Minibinder mutations against a Cyanophyceae DUF4189 domain-containing protein

A phenylalanine on a helix, next to the edge of a sheet, marked the site studied on this target, a DUF4189 domain-containing protein from Cyanophyceae. The structures and binding outcomes described here were all computed predictions, not measurements.

Target sequence: MIHSKLAQVLMVTAFSMPTVSLVAVQPASANGNNYGAIAYSTATGSHGYSYDYSTAQAAQNAALRYCENYSGTGDCKSLVVFQNACGALAQTPDNSAGSGWGVDRPTAESFALQSCRQFGPNCKITRWVCTSR

Starting minibinder, 77 residues: GILAIQIAKVGDDYIMIMELDGEKIFETKPMKLDDIIKEVEEDEDLSDRIKEIGKNAVEHLMSLPGVTKFGMSLFVD

Computed backbone of the complex, before any changes:
């Protein structure tokens, strides 16, 4: 509760600040290395992903670094952050994209496709990743 | 910007939260999924595009058995 309000105060920027309110509903974890993230470049269609980081911010920073290594354009943004869950990315041929997360891969992929279909019918899953727990 | 949507089950009801670039633009109290759709449709501040996306997300959840929490994100104008 309080943590999600602090995240709200911090967001204004072209960088996708962590939306910790979107990660707040999560099951108990066996350890603290259970965050993952996906970042995306609409300019290039490149992505980066991470999993099993100890904080949402660390997961996002790693995903952003990998995304920038592939894109080289400086436009990568964190698209989804998740804990004790799976995340997925879907894209169209013209680099529109949507992501989703859920407790398992089918759920994450289902919502990635649903969000991507807001741009048209030619969505395909590009990446899925799950945390170890 | 980036639109992020989360829906979570609370008891027999659900809550929905939408954020645009990390800023909360919509949230509900716990209620039935059909009522969330009405809240989205009737919101005075959401754009028609965001309403469509939000309603589609709730309808998609209705098609999935046993899902208690999830989210999605996409780039919007």
């Amino acid at each position: 509760m309080i943590h999600s309000k602090l995240a709200q105060v911090l967001m204004v920027t072209a960088f996708s600040m962590p939306t910790v309110s979107l990660v707040a509903v999560q099951p108990a974890s066996a350890n603290g290395n259970n965050y993952g993230a996906i970042a995306y470049s609409t300019a290039t269609g490149s992505h980066g992903y991470s999993y099993d980081y100890s904080t949402a911010q660390a997961a996002q920073n790693a995903a952003l670094r990998y995304c920038e290594n592939y894109s080289g354009t400086g436009d990568c943004k964190s698209l989804v952050v998740f804990q004790n869950a799976c995340g997925a990315l879907a894209q169209t041929p013209d680099n529109s994209a949507g992501s989703g997360w859920g407790v398992d891969r089918p759920t994450a992929e289902s919502f990635a496709l649903q969000s991507c279909r807001q741009f048209g019918p030619n969505c395909k899953i590009t990446r899925w990743v799950c945390t170890s727990r | 910007g980036i639109l992020a949507i989360q829906i979570a089950k609370v008891g027999d009801d659900y809550i929905m939260i939408m954020e645009l670039d990390g800023e909360k633009i919509f949230e509900t109290k716990p209620m039935k999924l059909d009522d969330i759709i009405k809240e989205v449709e009737e919101d005075e501040d959401l754009s028609d595009r965001i309403k469509e996306i939000g309603k589609n997300a709730v309808e998609h959840l209705m098609s999935l058995p046993g899902v208690t929490k999830f989210g999605m994100s996409l780039f919007v104008d």

That phenylalanine, target F111, was surrounded by binder H60, L61, L64, F70 and M72. The binder's fourth strand paired with the target's sheet, G71 and S73 making backbone hydrogen bonds to target W101 and S99. On the binder's second helix, R49, I53 and N56 gathered around target Q118. Each step mutated the running best, initially this design.

Step 1 combined R49K, I53A, H60R and K69E: a far worse binder in the prediction. Binder R49 had hydrogen-bonded to the backbone of target Q118, and both it and I53 had rested against that residue; the shorter lysine and alanine did neither. Binder N56 also lost its bond to Q118, and R60 lacked the histidine's bond to target S110, while E69 still reached target V25 and W101. The loosened hold on Q118 was a plausible cause, though no mutation was isolated.

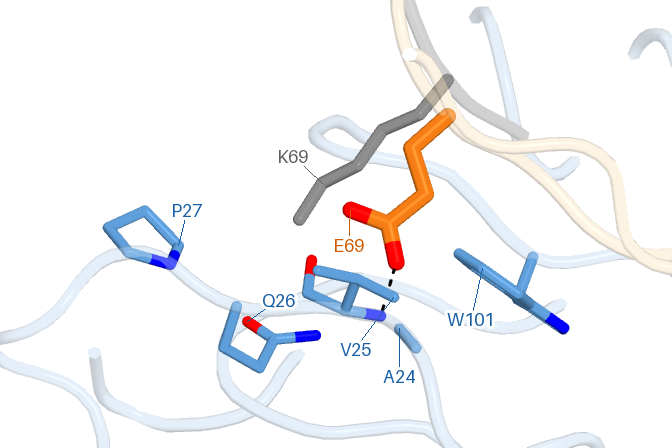
K69E beside target A24, V25, Q26, P27 and W101, with the old side chain gray, the new one orange and target residues blue. Only one of the repeated predictions is pictured each time, with dashes for its possible hydrogen bonds; a bond that most other predictions lack is treated as absent in the text.

Due to A4M, E19S, L20M and H60Y in step 2, the predicted interaction was undermined. Binder positions 4 and 19 both let go of target L22, and S19 did not reproduce the glutamate's hydrogen bond to target S21. Binder Y60 still lay against the target helix but no longer bonded to its S110. Position 20 had no lasting contact either way.

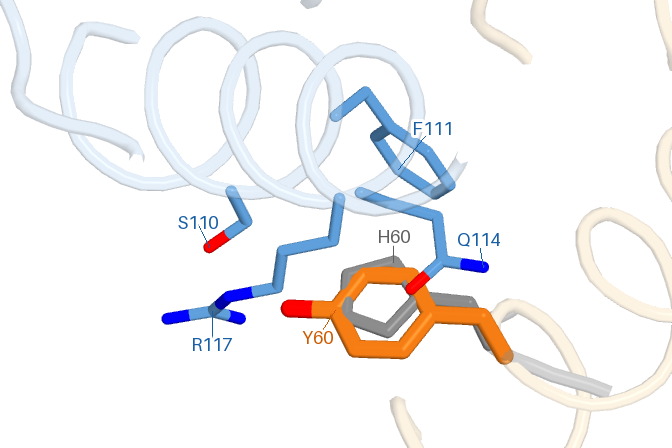
H60Y with target S110, F111, Q114 and R117.

If the binder took on K24E, as in step 3, its engagement with the target was expected to be preserved. The lysine, on the third strand, had no stable partner, and the glutamate only grazed target Q8, which may explain why reversing the charge mattered little. The mutation was not kept.

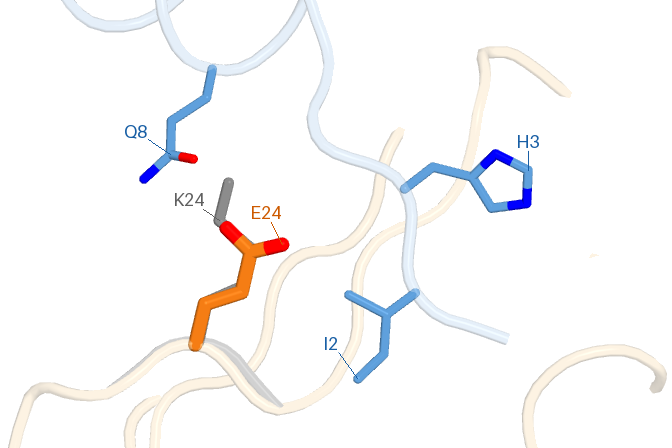
K24E near target I2, H3 and Q8, with the old binder laid onto the new pose.

The Q6S, E23N, I53Q and F75L variant of step 4 was dropped, being predicted to bind far worse. Binder F75 had spanned target Y40, T42, K77 and L79, whereas leucine reached only T42 and L79. The small S6 gave up target L22, and N23 lost a faint touch on target M11. Binder Q53 gained a hydrogen bond to target Q118, but R49 and N56 lost theirs, so the new amide may have competed with its neighbors.

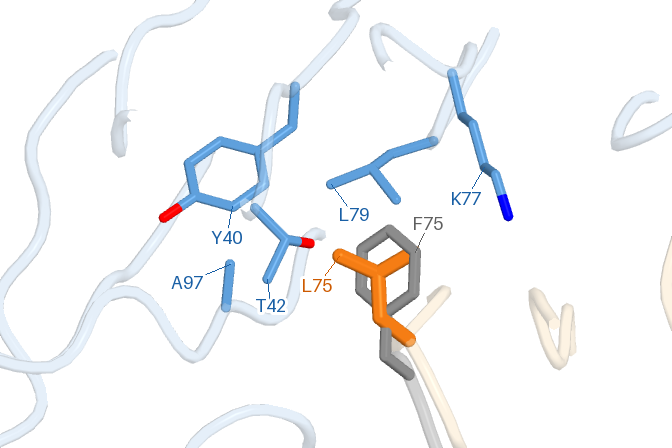
F75L among target Y40, T42, K77, L79 and A97.

In step 5, E19Q, D21R, R49H and G71N greatly weakened predicted binding. Binder N71 put a side chain against target W101 where glycine had paired backbone to backbone, possibly crowding the strands, and the binder shifted. Binder Q19 lost target S21 and L22, and H49 lost target Q118, so the blame could not be pinned on one mutation. Loop position 21 stayed off the interface.

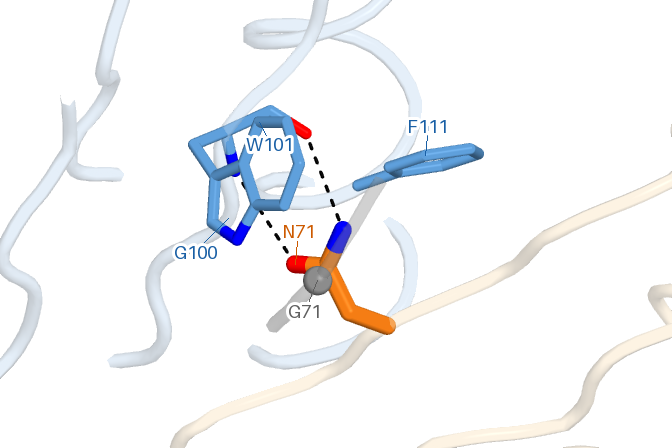
G71N with target G100, W101 and F111.

Step 6 brought I2F, A57F, M72I and S73D: a far worse binder as modelled. It could not be placed reliably on the target, so only the old contacts offered clues. Binder I2 had leaned on target K77 and L79, A57 and M72 had sat by target F111, and S73 had bonded to the backbone of target L79. Added bulk, or a charge within the strand pairing, could have spoiled the fit.

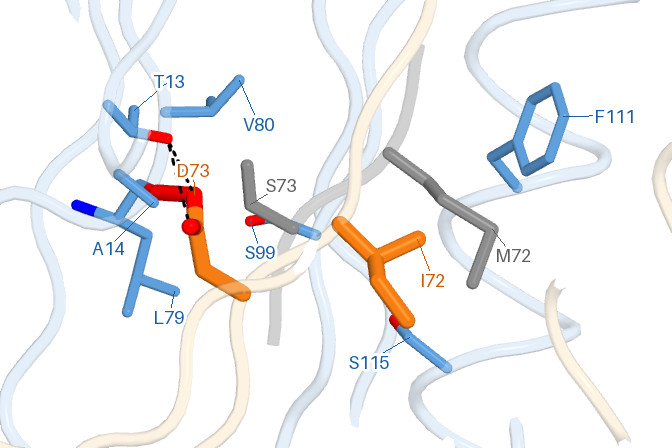
S73D and M72I with target residues including L79, V80, S99, F111 and S115.

Due to E59R, L61F, K69E and F75P in step 7, the computed interaction was reinforced, and this variant replaced the starting design as the running best. Binder F61 met target F111 as the leucine had, but offered it a broader, aromatic surface. Binder E69 kept target W101 while releasing V25 and Q26, and P75 kept target T42 while trading Y40, K77 and L79 for F119. Position 59 made no regular contact. This step alone could not show which mutation helped.

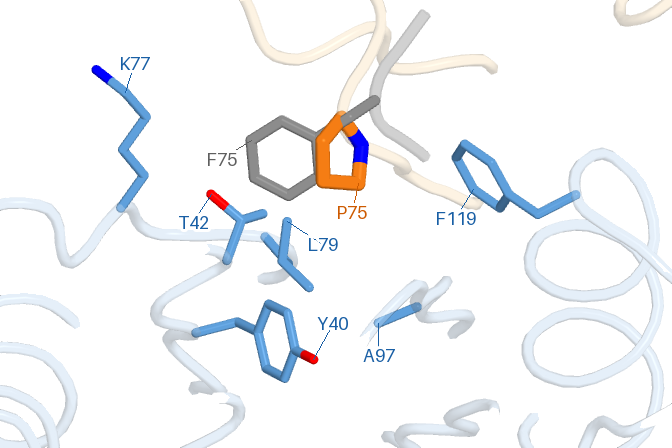
F75P among target Y40, T42, K77, L79, A97 and F119.

With D45E in step 8, the binder's engagement was predicted to stay about the same. The aspartate, in a loop, had only brushed target H3, and the glutamate kept the charge without finding a partner. The running best was unchanged.

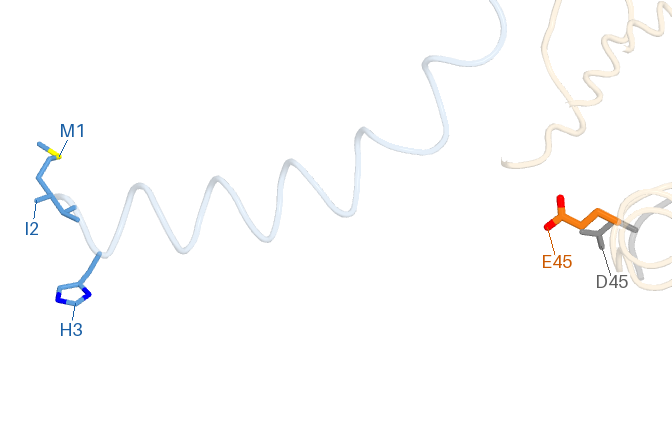
D45E near target M1, I2 and H3.

The F61L variant of step 9 was discarded, as it bound far worse in the model. This reversal isolated one mutation from step 7. Leucine still touched target F111, but the binder moved, and target L79 lay against binder P75 instead of S73. In this background the aromatic ring evidently mattered, perhaps because it filled the space beside F111 and held the binder in register.

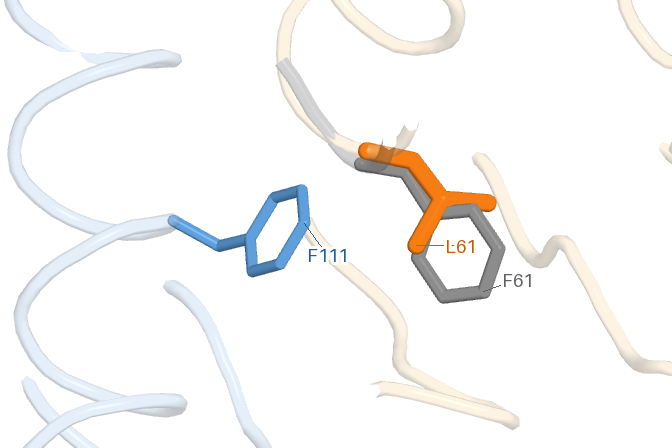
F61L beside target F111.

In step 10, Q6N, I17M, I53M and V67L sharply weakened modelled binding. Binder Q6 had reached target L22 and W101, but the shorter asparagine only skimmed W101, and position 17 swapped one marginal contact for another. Binder L67 added target F111 to its contact with T107. Binder M53 stayed on target Q118, yet the pose changed and R49 came away from it. The added hydrophobic contact apparently did not make up for the losses.

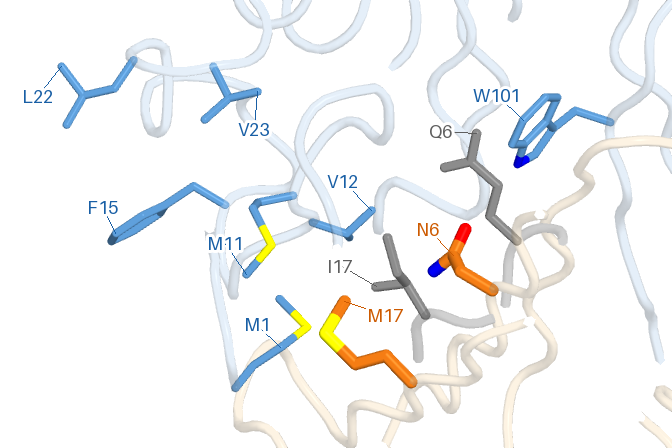
Q6N and I17M with target residues including M11, F15, L22 and W101.

Step 11 was E19F: a worse binder by prediction. The glutamate had lain against target L22, whereas the phenylalanine settled on nothing, and binder P75 lost target T42. Having a leucine nearby was seemingly not enough to give a large hydrophobic ring a place to sit.

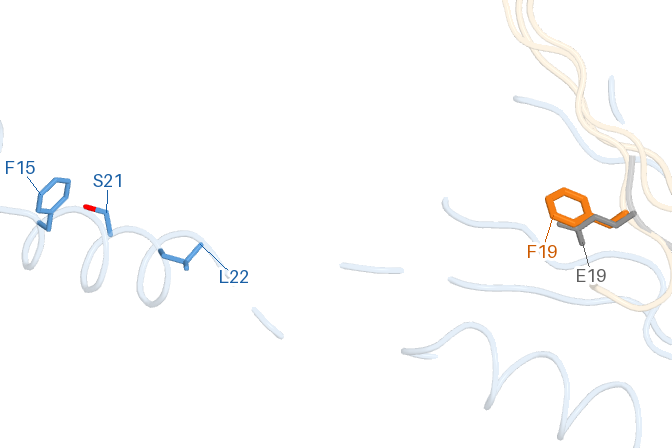
E19F near target F15, S21 and L22.

Due to V40I in step 12, the modelled interaction was strengthened, and the variant became the running best. Neither side chain, on the binder's first helix, had a persistent contact with the target, so contacts did not explain the gain. The pose did shift, and the extra carbon may have adjusted packing within the binder.

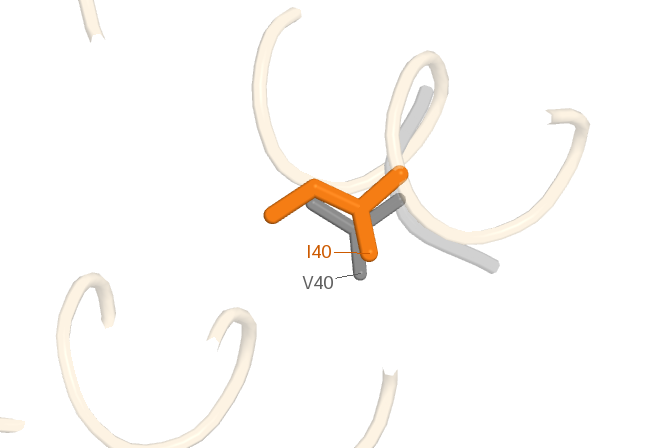
V40I, with no target residue close enough to be drawn.

Once the binder took on L74V in step 13, its engagement was expected to be severely impaired. Binder L74 had fitted against target S115, Q118 and F119. The shorter valine kept S115 and F119 but fell short of Q118, and the binder was displaced. Either lost reach or branching next to the backbone could have been responsible.

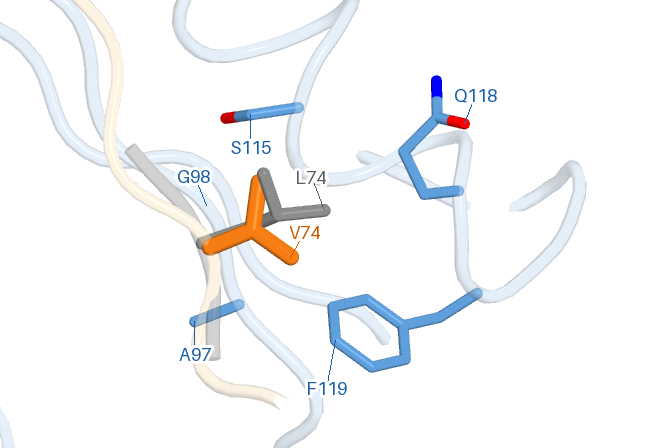
L74V with target A97, G98, S115, Q118 and F119.

The L74I variant of step 14 was dropped too, with far worse predicted binding. Isoleucine matches leucine in size and still touched target S115, Q118 and F119, yet the pose moved again. Lost reach therefore could not explain both results. Valine and isoleucine both branch at the beta carbon, which suggested that this spot needed leucine's shape.

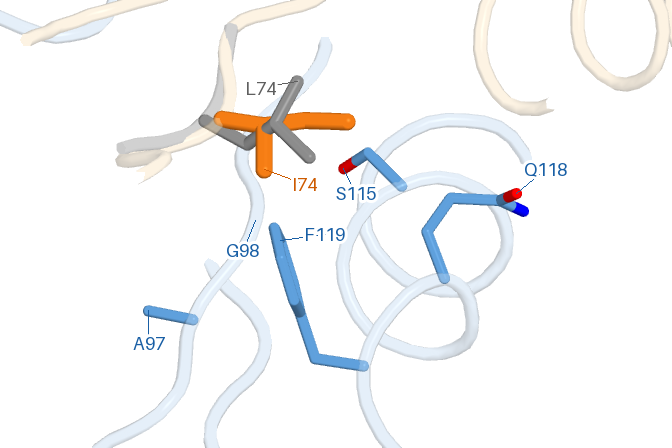
L74I with target A97, G98, S115, Q118 and F119.

In step 15, L64I greatly weakened computed binding. This binder loop position touched target F111 before and after, but the binder sat differently. As at position 74, moving the branch closer to the backbone probably disturbed a close fit, even with size unchanged.

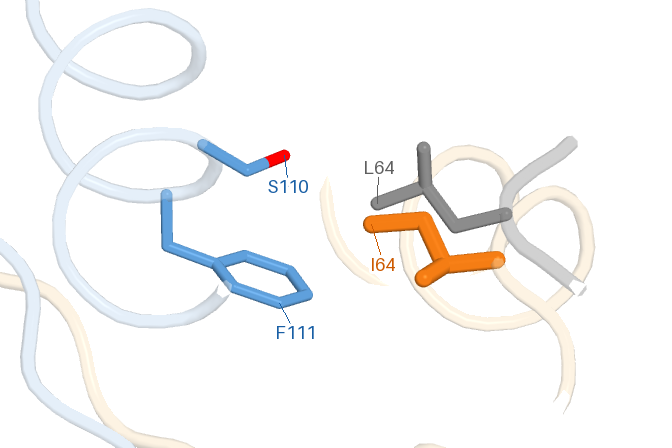
L64I beside target S110 and F111.

Step 16 joined I53N, L64I, E69Q and F70K: a far worse predicted binder, with no dependable placement on the target. Binder I53 had rested on target Q118, E69 on target W101, and L64 and F70 on target F111. Lysine at 70 would bring a charge into that hydrophobic cluster, but L64I had already been damaging alone, so the others' share remained unknown.

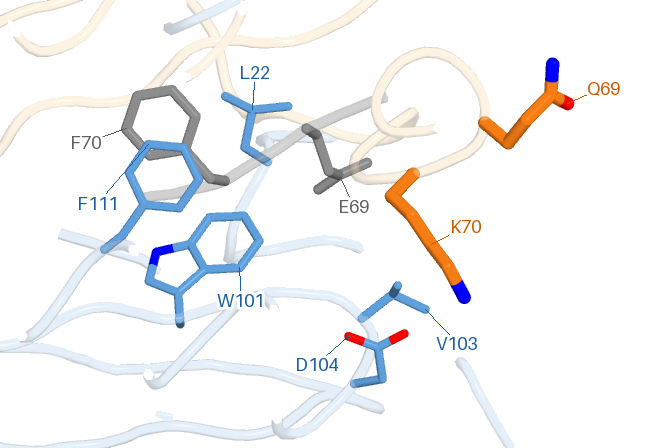
E69Q and F70K laid onto the earlier design's pose, with target L22, W101, V103, D104 and F111.

The overall best was the design from step 12, carrying V40I, E59R, L61F, K69E and F75P. It was predicted to bind far better than the start, and its interface was modelled with confidence.

Final sequence: GILAIQIAKVGDDYIMIMELDGEKIFETKPMKLDDIIKEIEEDEDLSDRIKEIGKNAVRHFMSLPGVTEFGMSLPVD

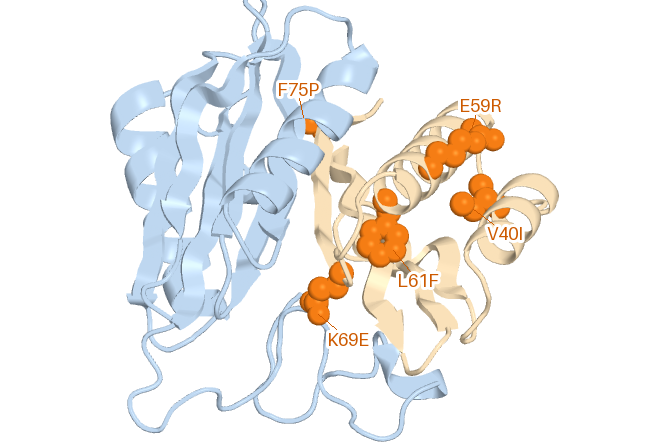
The whole final complex, with the target pale blue, the binder pale orange and side chains that differ from the start as orange spheres.

The predictions favored a binder that enclosed target F111 in closely fitted hydrophobic side chains: an aromatic ring at 61 and leucine at 64, alongside F70 and M72. They also favored leucine at 74, against target S115, Q118 and F119. Single mutations supported the choices at 61, 64 and 74, as well as isoleucine at 40, off the interface.

On the weaker evidence of combined mutations, they favored keeping binder G71 and S73 for strand pairing, H60 for its hydrogen bond to target S110, and R49, I53 and N56 around target Q118. The changes to avoid were beta-branched residues at binder 64 or 74, a return to leucine at 61, phenylalanine at 19 and, less certainly, charges at 70 or 73 or anything that pulled binder R49 away from target Q118.